# Mutating a nanobody against a DUF1433 protein

The target is a DUF1433 domain-containing protein from Priestia.

Target sequence: MSDQELAEQHGKKMKPAIKKLLKEQDINHFITSIHFEDDIYINPMGHIIVDGYVNNDPKYSFSADLLMTSKEVGSLSTSPELSEKFIDKDEEARLLKEAEEEDKQNSGK

Starting nanobody, numbered sequentially along its chain: QVQLQESGGGLVQAGESLRLSCAASGGTSSVKAMGWFRQAPGKEREFVASINLKQGFIYAMDFVKGRFTISRDNSKNTLYLQMNSLKPEDTAVYYCAAGRLGVGTTNPLLYQYWGQGTQVTVSS

A model of the two together, with the target as the first chain:
């Protein structure tokens, strides 16, 4: 079996783990569908890449980086548009308010 | 009080690689994400990539896709940025940042702790 064929086999087996990671981040329940690109490939670093997108919109894209020897996803990246949908807006607002107050205090040093 | 110290910057030729390190110390228990920003002369500070510390979920800008890799050591107190295939447009001061929001964000105001920066210069 070629390296490419083994990579495709491993990438297909890892789709449930990739879905699990996406759903764990999806605290706002934005994701309604997950599409994996058919092209599973080996990058120049020798890692297996599985690309996809959510909600039938390629701007909500993700890329999983896999090692042949691991049953865990090595890393999972998302486009800025998708990652923004995972933000807890109440926590974001609270932290921005804290940053504004901290900036005022530092200015008054 | 969290303190961040970057290292690993320098002068390199286009096409070469650099690895930046960021050591975190102090009261890091509230930190949920770490990341890298960069700032070229005369420009706004620009998000590069981040990693959430709980699950290792990575958020990265398109311009570094396939060239830069963010990672951390097992202690989770040191953040790395591996930069390959460097281009002159990657020339900037690179800043390590840490935040209490569990998802990476491009907004620098959402990162509560910052390093002093390390210069990366890429000559053609």
């Amino acid at each position: 079996m070629s390296d490419q064929e083994l990579a495709e086999q491993h990438g297909k087996k890892m789709k449930p783990a990739i879905k699990k990671l996406l759903k764990e981040q999806d605290i706002n329940h934005f994701i309604t569908s997950i599409h994996f690109e058919d092209d599973i490939y080996i990058n120049p670093m020798g890692h297996i890449i599985v690309d996809g997108y959510v909600n039938n919109d390629p701007k909500y894209s993700f890329s999983a980086d896999l090692l042949m020897t691991s049953k865990e996803v090595g890393s999972l990246s998302t486009s800025p548009e998708l990652s923004e949908k995972f933000i807890d807006k109440d926590e974001e607002a609270r932290l921005l308010k804290e940053a504004e107050e901290e900036d005022k205090q530092n200015s008054g040093k | 009080q969290v303190q961040l110290q970057e290292s690993g910057g320098g002068l390199v030729q286009a096409g070469e690689s650099l690895r930046l390190s960021c050591a975190a110390s102090g009261g890091t228990s509230s930190v949920k994400a770490m990341g890298w920003f960069r700032q070229a002369p005369g420009k706004e500070r620009e998000f590069v990539a981040s990693i959430n510390l709980k699950q290792g979920f990575i958020y990265a800008m398109d311009f570094v896709k396939g060239r830069f890799t963010i990672s951390r050591d097992n202690s989770k107190n040191t953040l790395y940025l591996q930069m390959n295939s460097l281009k002159p447009e990657d020339t900037a001061v690179y800043y390590c940042a840490a935040g209490r929001l569990g998802v990476g964000t491009t907004n620098p105001l959402l990162y509560q702790y910052w390093g002093q920066g390390t210069q990366v210069t890429v000559s053609s």

Every structure and binding change here is a computational prediction, not a measurement.

## Tyrosine 59 to glutamine

Does tyrosine 59 to glutamine leave the nanobody binding better or worse? Far better, by prediction. In the binder's CDR2 loop, Tyr59 lies against target Ser79, Pro80 and Ser83, whereas glutamine keeps only Ser83. Binder Phe57 rearranges its contacts, framework Phe47 reaches target Pro80, and binder Ala60 forms a backbone hydrogen bond with target Thr78. Removing the ring may let the backbones settle together. We carry Gln59 forward.

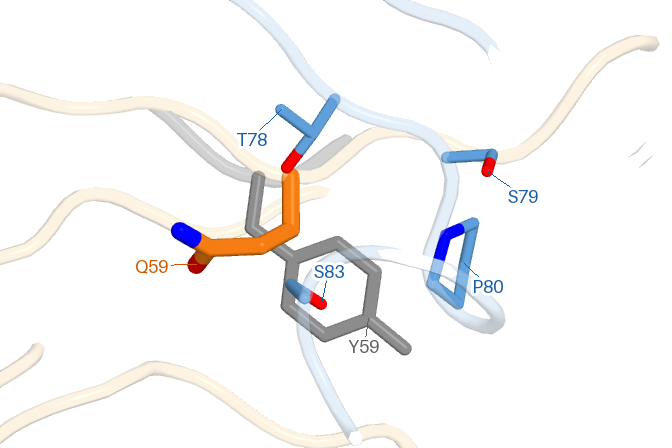
Tyrosine 59 to glutamine, with the old side chain gray, the new one orange, and target Thr78, Ser79, Pro80 and Ser83 blue. These views use one predicted model apiece and draw its polar contacts as dashes; the text follows the consensus of the predictions, so the two can differ.

## Glycine 102 to lysine, valine 103 to threonine

If we changed glycine 102 to lysine and valine 103 to threonine, would the binder lose grip? Yes, its predicted grip would loosen greatly. In CDR3, position 102 makes no lasting contact either way, and Thr103 meets target Ser83 and Ile87 just as valine does. These contacts leave the loss unexplained, though lost glycine flexibility or a hydroxyl beside oily isoleucine could contribute.

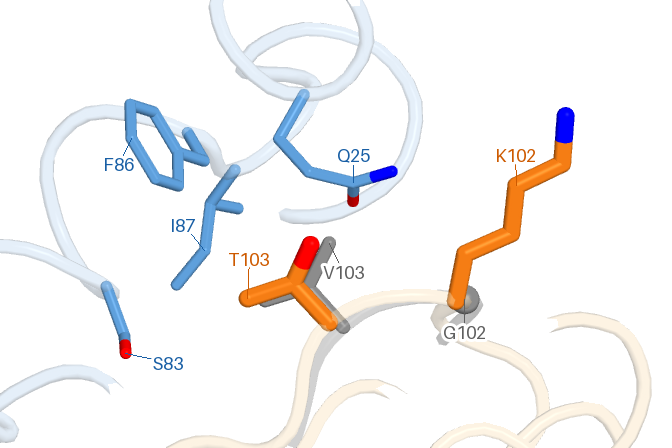
Glycine 102 to lysine and valine 103 to threonine, with target Ser83, Phe86 and Ile87.

## Leucine 110 to phenylalanine

Does leucine 110 to phenylalanine raise binding? No, it sharply lowers predicted binding. Both side chains reach from CDR3 to Glu92, Leu95 and Leu96 on a target helix. With the ring present, binder Val103 gains target Phe86, but binder Arg100 leaves target Leu95. Perhaps the extra bulk changes how the loop sits on the helix.

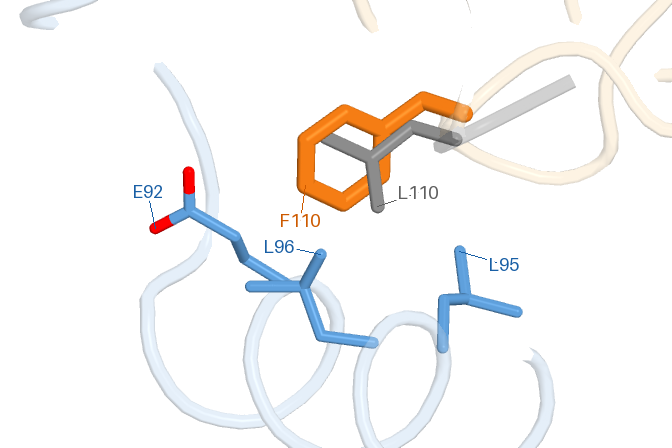
Leucine 110 to phenylalanine, with target Glu92, Leu95 and Leu96.

## Glutamine 59 to tyrosine, arginine 100 to asparagine

Could glutamine 59 to tyrosine with arginine 100 to asparagine cost some grip? Yes, the modelled grip loosens greatly. In CDR3, Arg100 rests on target Leu95 and forms a salt bridge with Glu98; short, neutral asparagine does neither. Binder Tyr59 touches target Thr78 and Ser83, while binder Phe47 loses target Pro80. Restoring tyrosine undoes an earlier gain, so we cannot separate out arginine's share.

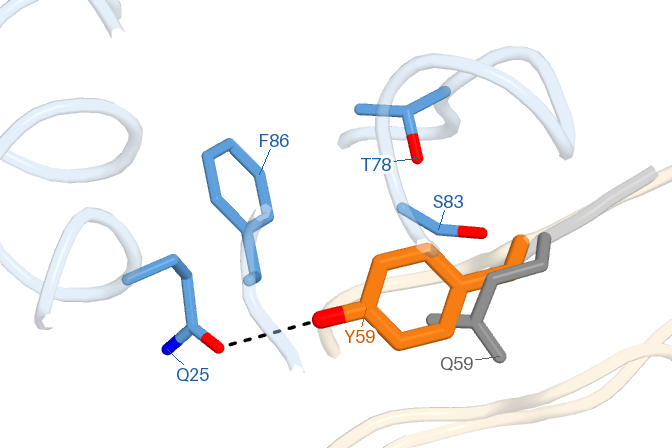
Glutamine 59 to tyrosine, with target Thr78 and Ser83.

## Leucine 110 to proline

Is leucine 110 to proline an improvement on the best design so far? No, it is predicted to be a large step backward. Leucine covers target Glu92, Leu95 and Leu96, but the proline candidate cannot be placed reliably, so its contacts are unknown. Proline reaches less far and restricts the backbone, either of which might unsettle CDR3.

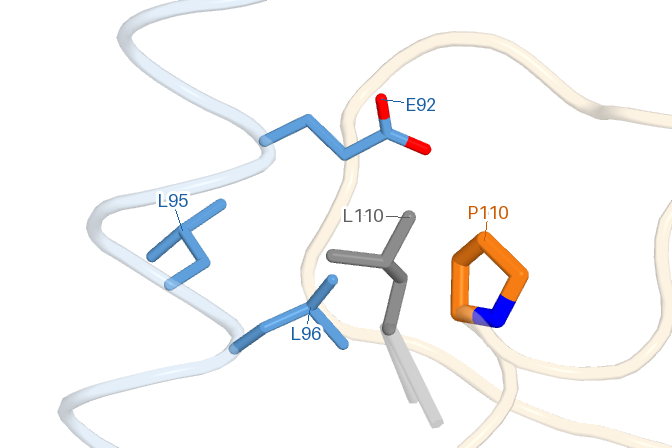
Leucine 110 to proline, with target Glu92, Leu95 and Leu96.

## Phenylalanine 57 to tyrosine, leucine 101 to glycine

Is binding better or worse with phenylalanine 57 to tyrosine and leucine 101 to glycine? Much worse, as computed. Beforehand, Phe57 in CDR2 meets target Leu21, Gln25 and Leu76, and Leu101 in CDR3 meets target Ile87, Glu91 and Leu95. Afterward, no trustworthy arrangement emerges. Stripping away leucine's nonpolar surface is a plausible cause, but the added hydroxyl may matter too.

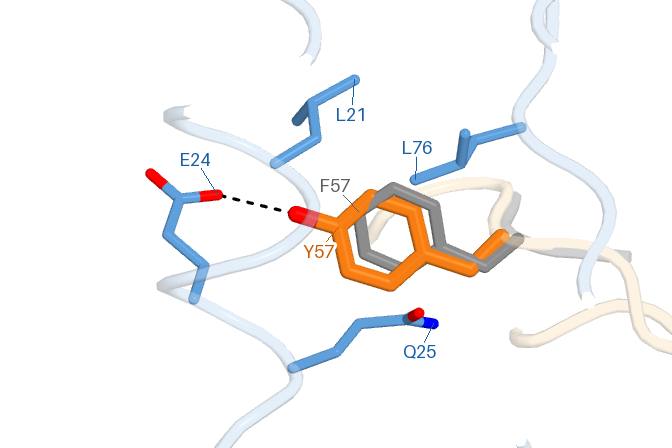
Phenylalanine 57 to tyrosine, with target Leu21, Glu24, Gln25 and Leu76.

## Asparagine 52 to histidine, glutamine 59 to threonine

Would a candidate with asparagine 52 to histidine and glutamine 59 to threonine lose grip? No, its predicted grip would tighten. In CDR2, Asn52 only grazes target Gln25, and histidine finds no stable partner. Where Gln59 simply touches target Ser83, Thr59 also hydrogen-bonds to it and lies against target Pro80.

A hydroxyl and a methyl group seem well matched to a serine and a proline, although neither mutation is tested alone. We carry both His52 and Thr59 forward.

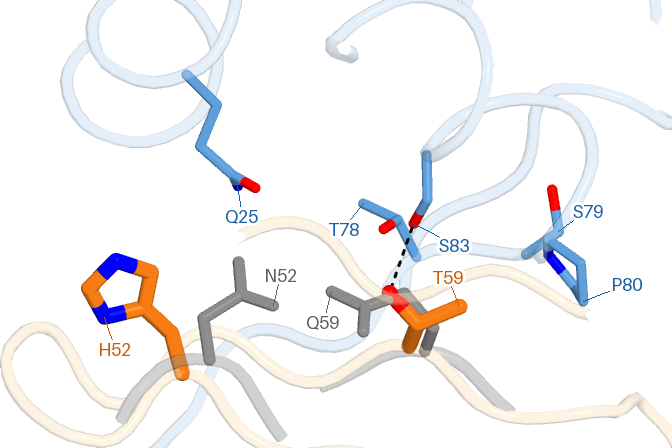
Asparagine 52 to histidine and glutamine 59 to threonine, with target Gln25, Pro80 and Ser83.

## Threonine 59 to tryptophan

Does threonine 59 to tryptophan strengthen binding? No, computed binding falls steeply. Tryptophan still touches target Ser83 but gives up the hydrogen bond and the contact with target Pro80, which binder Phe47 also loses. The nanobody shifts on the target, suggesting that the double ring does not fit the space threonine occupies.

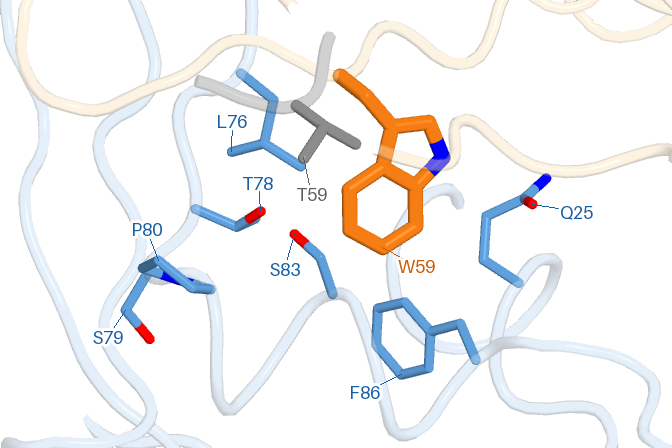
Threonine 59 to tryptophan, with target Thr78, Pro80 and Ser83.

## Leucine 101 to phenylalanine

Could leucine 101 to phenylalanine weaken the binder's hold? Yes, the predicted hold is far weaker. The ring keeps target Ile87, Glu91 and Leu95 and even adds Glu92, but neighboring binder Arg100 comes off target Leu95. Touching more residues need not mean fitting better: a flat ring may crowd a spot that suits branched leucine.

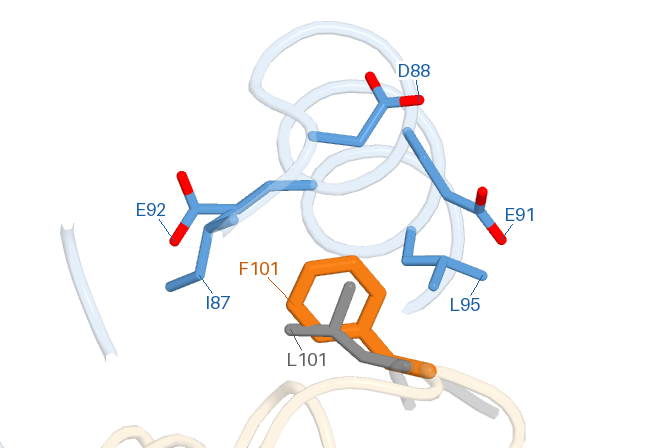
Leucine 101 to phenylalanine, with target Ile87, Glu91, Glu92 and Leu95.

## Threonine 59 to tyrosine, valine 103 to glycine

Is threonine 59 to tyrosine with valine 103 to glycine an improvement? No, it is a major setback for modelled binding. The binder moves, and its Tyr59 lands on target Leu21, Gln25 and Leu76 instead of Pro80 and Ser83. Glycine abandons valine's contacts with target Ser83, Phe86 and Ile87. New polar contacts appear elsewhere, but binder Ile58 loses its backbone hydrogen bond to target Leu76. Either mutation could be responsible.

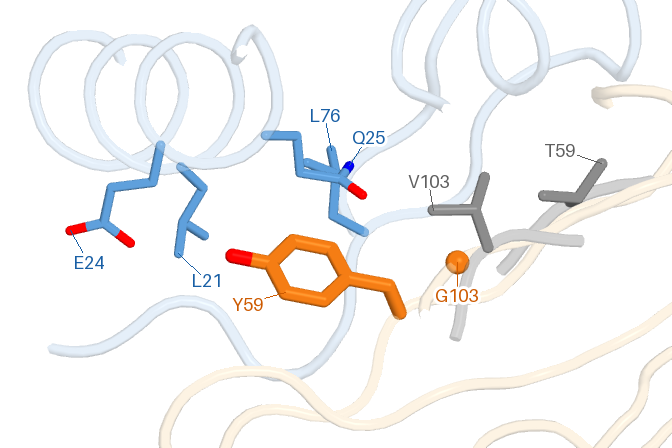
Threonine 59 to tyrosine and valine 103 to glycine, the old binder laid onto the new pose, with target Leu21, Gln25 and Leu76.

## Arginine 100 to methionine, valine 103 to aspartate

Do arginine 100 to methionine and valine 103 to aspartate leave binding better or worse? Worse, by prediction. Methionine preserves the contact with target Leu95 but has no charge to pair with Glu98. Aspartate loses target Ser83 and puts a negative charge against nonpolar Phe86 and Ile87. Both changes look costly, and their effects cannot be separated here.

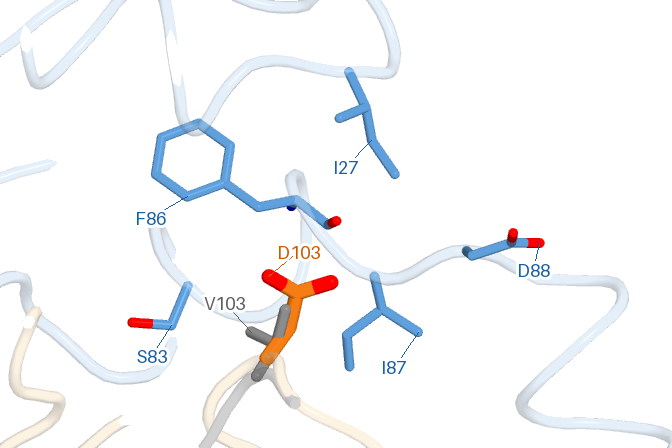
Valine 103 to aspartate, with target Ser83, Phe86 and Ile87.

## Leucine 101 to glutamate

If we changed leucine 101 to glutamate, would the grip loosen? Yes, the computed grip would loosen a great deal. Glutamate retains target Leu95 but loses Ile87 and Glu91, and binder Val103 slips off target Ser83 and Phe86. A carboxylate is probably unwelcome on a greasy patch bordered by the target's own glutamates.

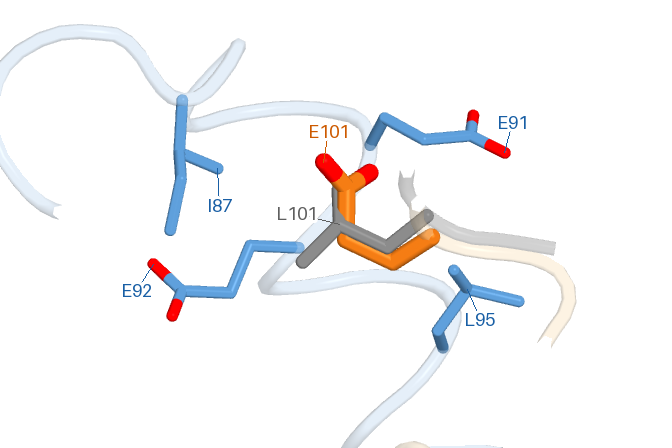
Leucine 101 to glutamate, with target Ile87, Glu91, Glu92 and Leu95.

## Phenylalanine 57 to tyrosine, threonine 59 to asparagine

Does phenylalanine 57 to tyrosine with threonine 59 to asparagine raise binding? No, it lowers predicted binding. Tyrosine keeps target Leu21 and Gln25 and adds a hydrogen bond to Glu24, while asparagine reproduces threonine's contacts. Yet binder Val103 loses target Ser83, Phe86 and Ile87. That lost packing may outweigh the new bond, though we cannot tell which mutation causes it.

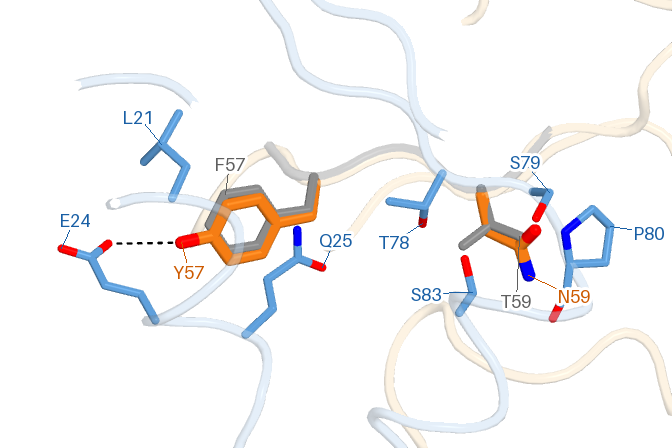
Phenylalanine 57 to tyrosine and threonine 59 to asparagine, with target Glu24, Gln25, Pro80 and Ser83.

## Threonine 59 to methionine

Could threonine 59 to methionine cost the binder some grip? Yes, a lot of its predicted grip. Methionine still lies against target Pro80 and Ser83, but the hydrogen bond to Ser83 disappears. Since this is a single mutation, it suggests that covering the site is not enough, and that threonine's polarity or compact shape matters.

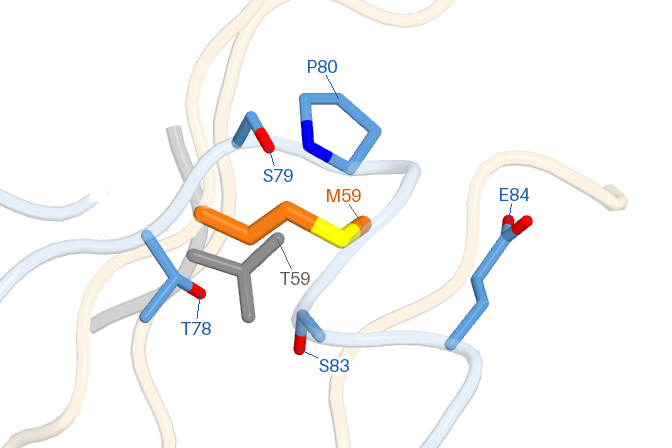
Threonine 59 to methionine, with target Pro80 and Ser83.

## Phenylalanine 57 to leucine, leucine 101 to tyrosine

Do phenylalanine 57 to leucine and leucine 101 to tyrosine improve on the best design so far? No, modelled binding is far poorer. Binder Leu57 keeps target Gln25 and trades Leu21 for Leu76. Binder Tyr101 holds only target Leu95, and its neighbor Arg100 loses both that leucine and the salt bridge to target Glu98. A ring at 101 may again disturb the loop, though position 57 could contribute.

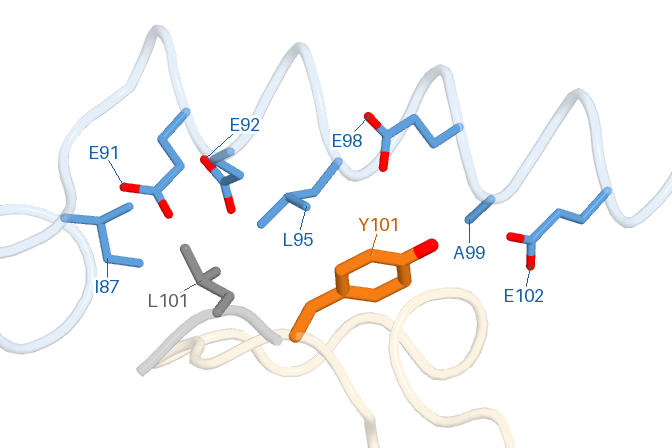
Leucine 101 to tyrosine, with target Ile87, Glu91, Leu95 and Glu98.

## Phenylalanine 57 to tyrosine, leucine 101 to phenylalanine

Does the nanobody bind better or worse with phenylalanine 57 to tyrosine and leucine 101 to phenylalanine? Far worse, as predicted. Binder Tyr57 loses target Leu21, and binder Phe101 loses target Ile87 and Glu91. Binder Arg100 gains a salt bridge to target Glu102 but leaves Leu95. Phe101 is already damaging alone, so tyrosine need not be to blame.

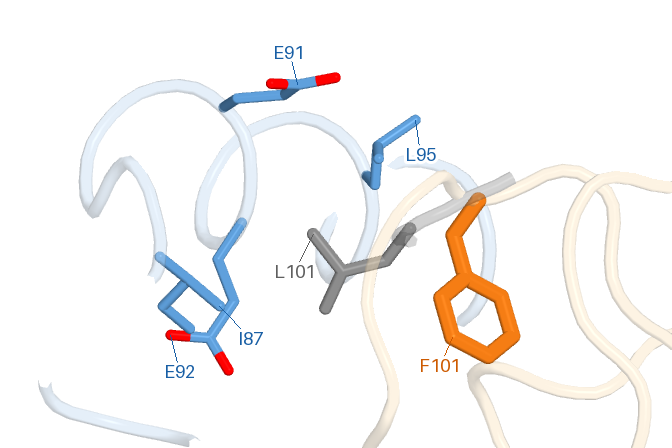
Leucine 101 to phenylalanine, with target Ile87, Glu91 and Leu95.

## Threonine 59 to tyrosine

Would threonine 59 to tyrosine, made alone, loosen the grip? Yes, the expected grip would be much looser. Tyrosine again leaves target Pro80 and Ser83, settling on Gln25 and Leu76 as the binder shifts and its Phe47 departs from target Pro80. The binder therefore moves even with Val103 intact, which supports the idea that a ring is too bulky at 59.

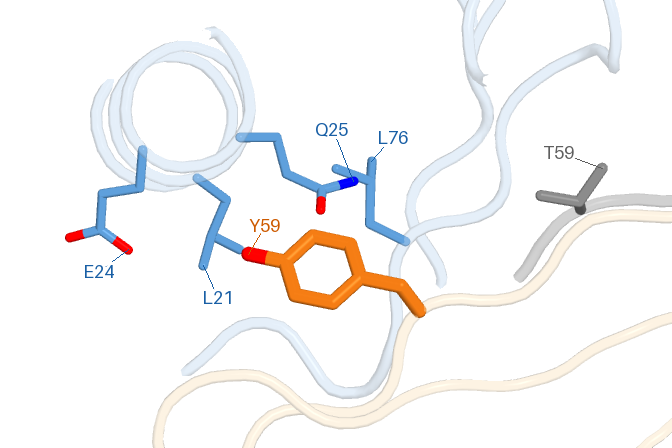
Threonine 59 to tyrosine, the old binder laid onto the new pose, with target Gln25 and Leu76.

## Leucine 109 to valine

Does leucine 109 to valine increase binding? No, predicted binding is about level. Either side chain at this CDR3 position merely brushes target Leu96 and Ala99, so shortening it presumably sacrifices little. We keep Leu109.

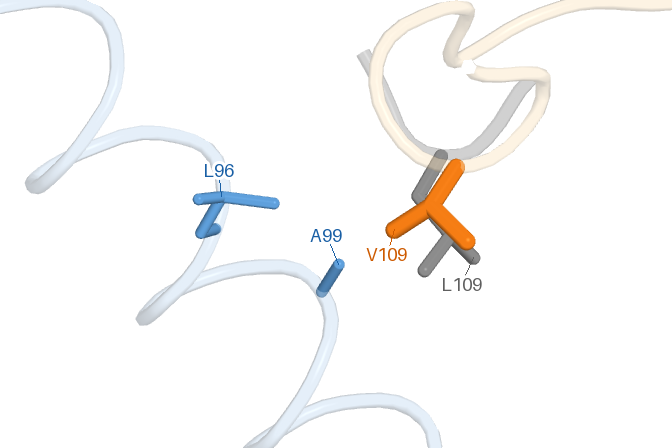
Leucine 109 to valine, with target Leu96 and Ala99.

## Leucine 110 to valine

Could leucine 110 to valine cost some grip? Yes, the computed grip loosens. Leucine spans target Glu92 and Leu96, a helical turn apart, whereas valine reaches only Leu96. A new salt bridge between binder Lys32 and target Glu91 apparently does not make up for the shorter reach. Leu110 stays.

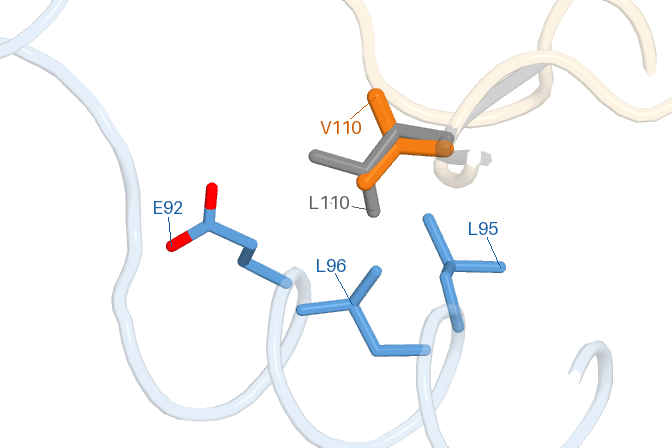
Leucine 110 to valine, with target Glu92, Leu95 and Leu96.

## What this target wants from a binder

The best design overall carries asparagine 52 to histidine and tyrosine 59 to threonine, and is predicted to bind far better than the start, with a confidently modelled interface.

Final sequence: QVQLQESGGGLVQAGESLRLSCAASGGTSSVKAMGWFRQAPGKEREFVASIHLKQGFITAMDFVKGRFTISRDNSKNTLYLQMNSLKPEDTAVYYCAAGRLGVGTTNPLLYQYWGQGTQVTVSS

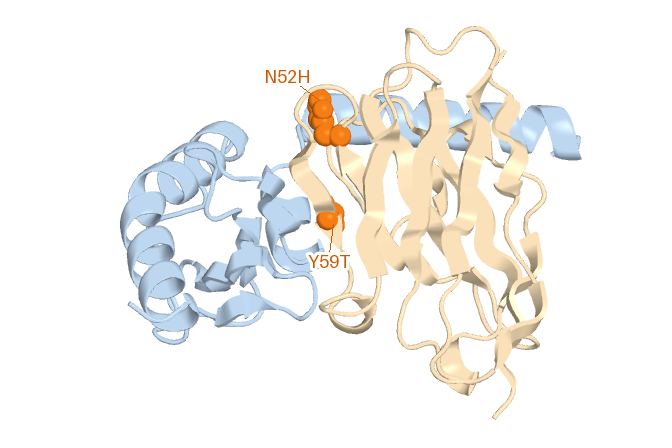
The whole final complex, target pale blue and binder pale orange, with binder His52 and Thr59 as orange spheres.

The predictions favor a binder whose Ile58 and Ala60 backbone pairs with the target strand at Leu76 and Thr78. Between them, binder position 59 does best with a compact polar side chain, with threonine meeting target Pro80 and Ser83. Aromatic rings and methionine are best avoided there. Binder Phe57 covers target Leu21 and Gln25, though its replacements, like His52, are never tested alone. The framework contributes too: Phe47 and Met61 lie against target Pro80, and its Lys65 pairs with target Asp51.

In CDR3, the predictions favor medium-sized aliphatic side chains: Leu101 on target Ile87, Glu91 and Leu95, and Leu110 on target Glu92 and Leu96. They disfavor a ring or an acid at 101, and phenylalanine, proline or valine at 110. Paired mutations suggest, less firmly, keeping binder Val103 nonpolar against target Phe86 and Ile87, and binder Arg100 long and positive for target Leu95 and Glu98.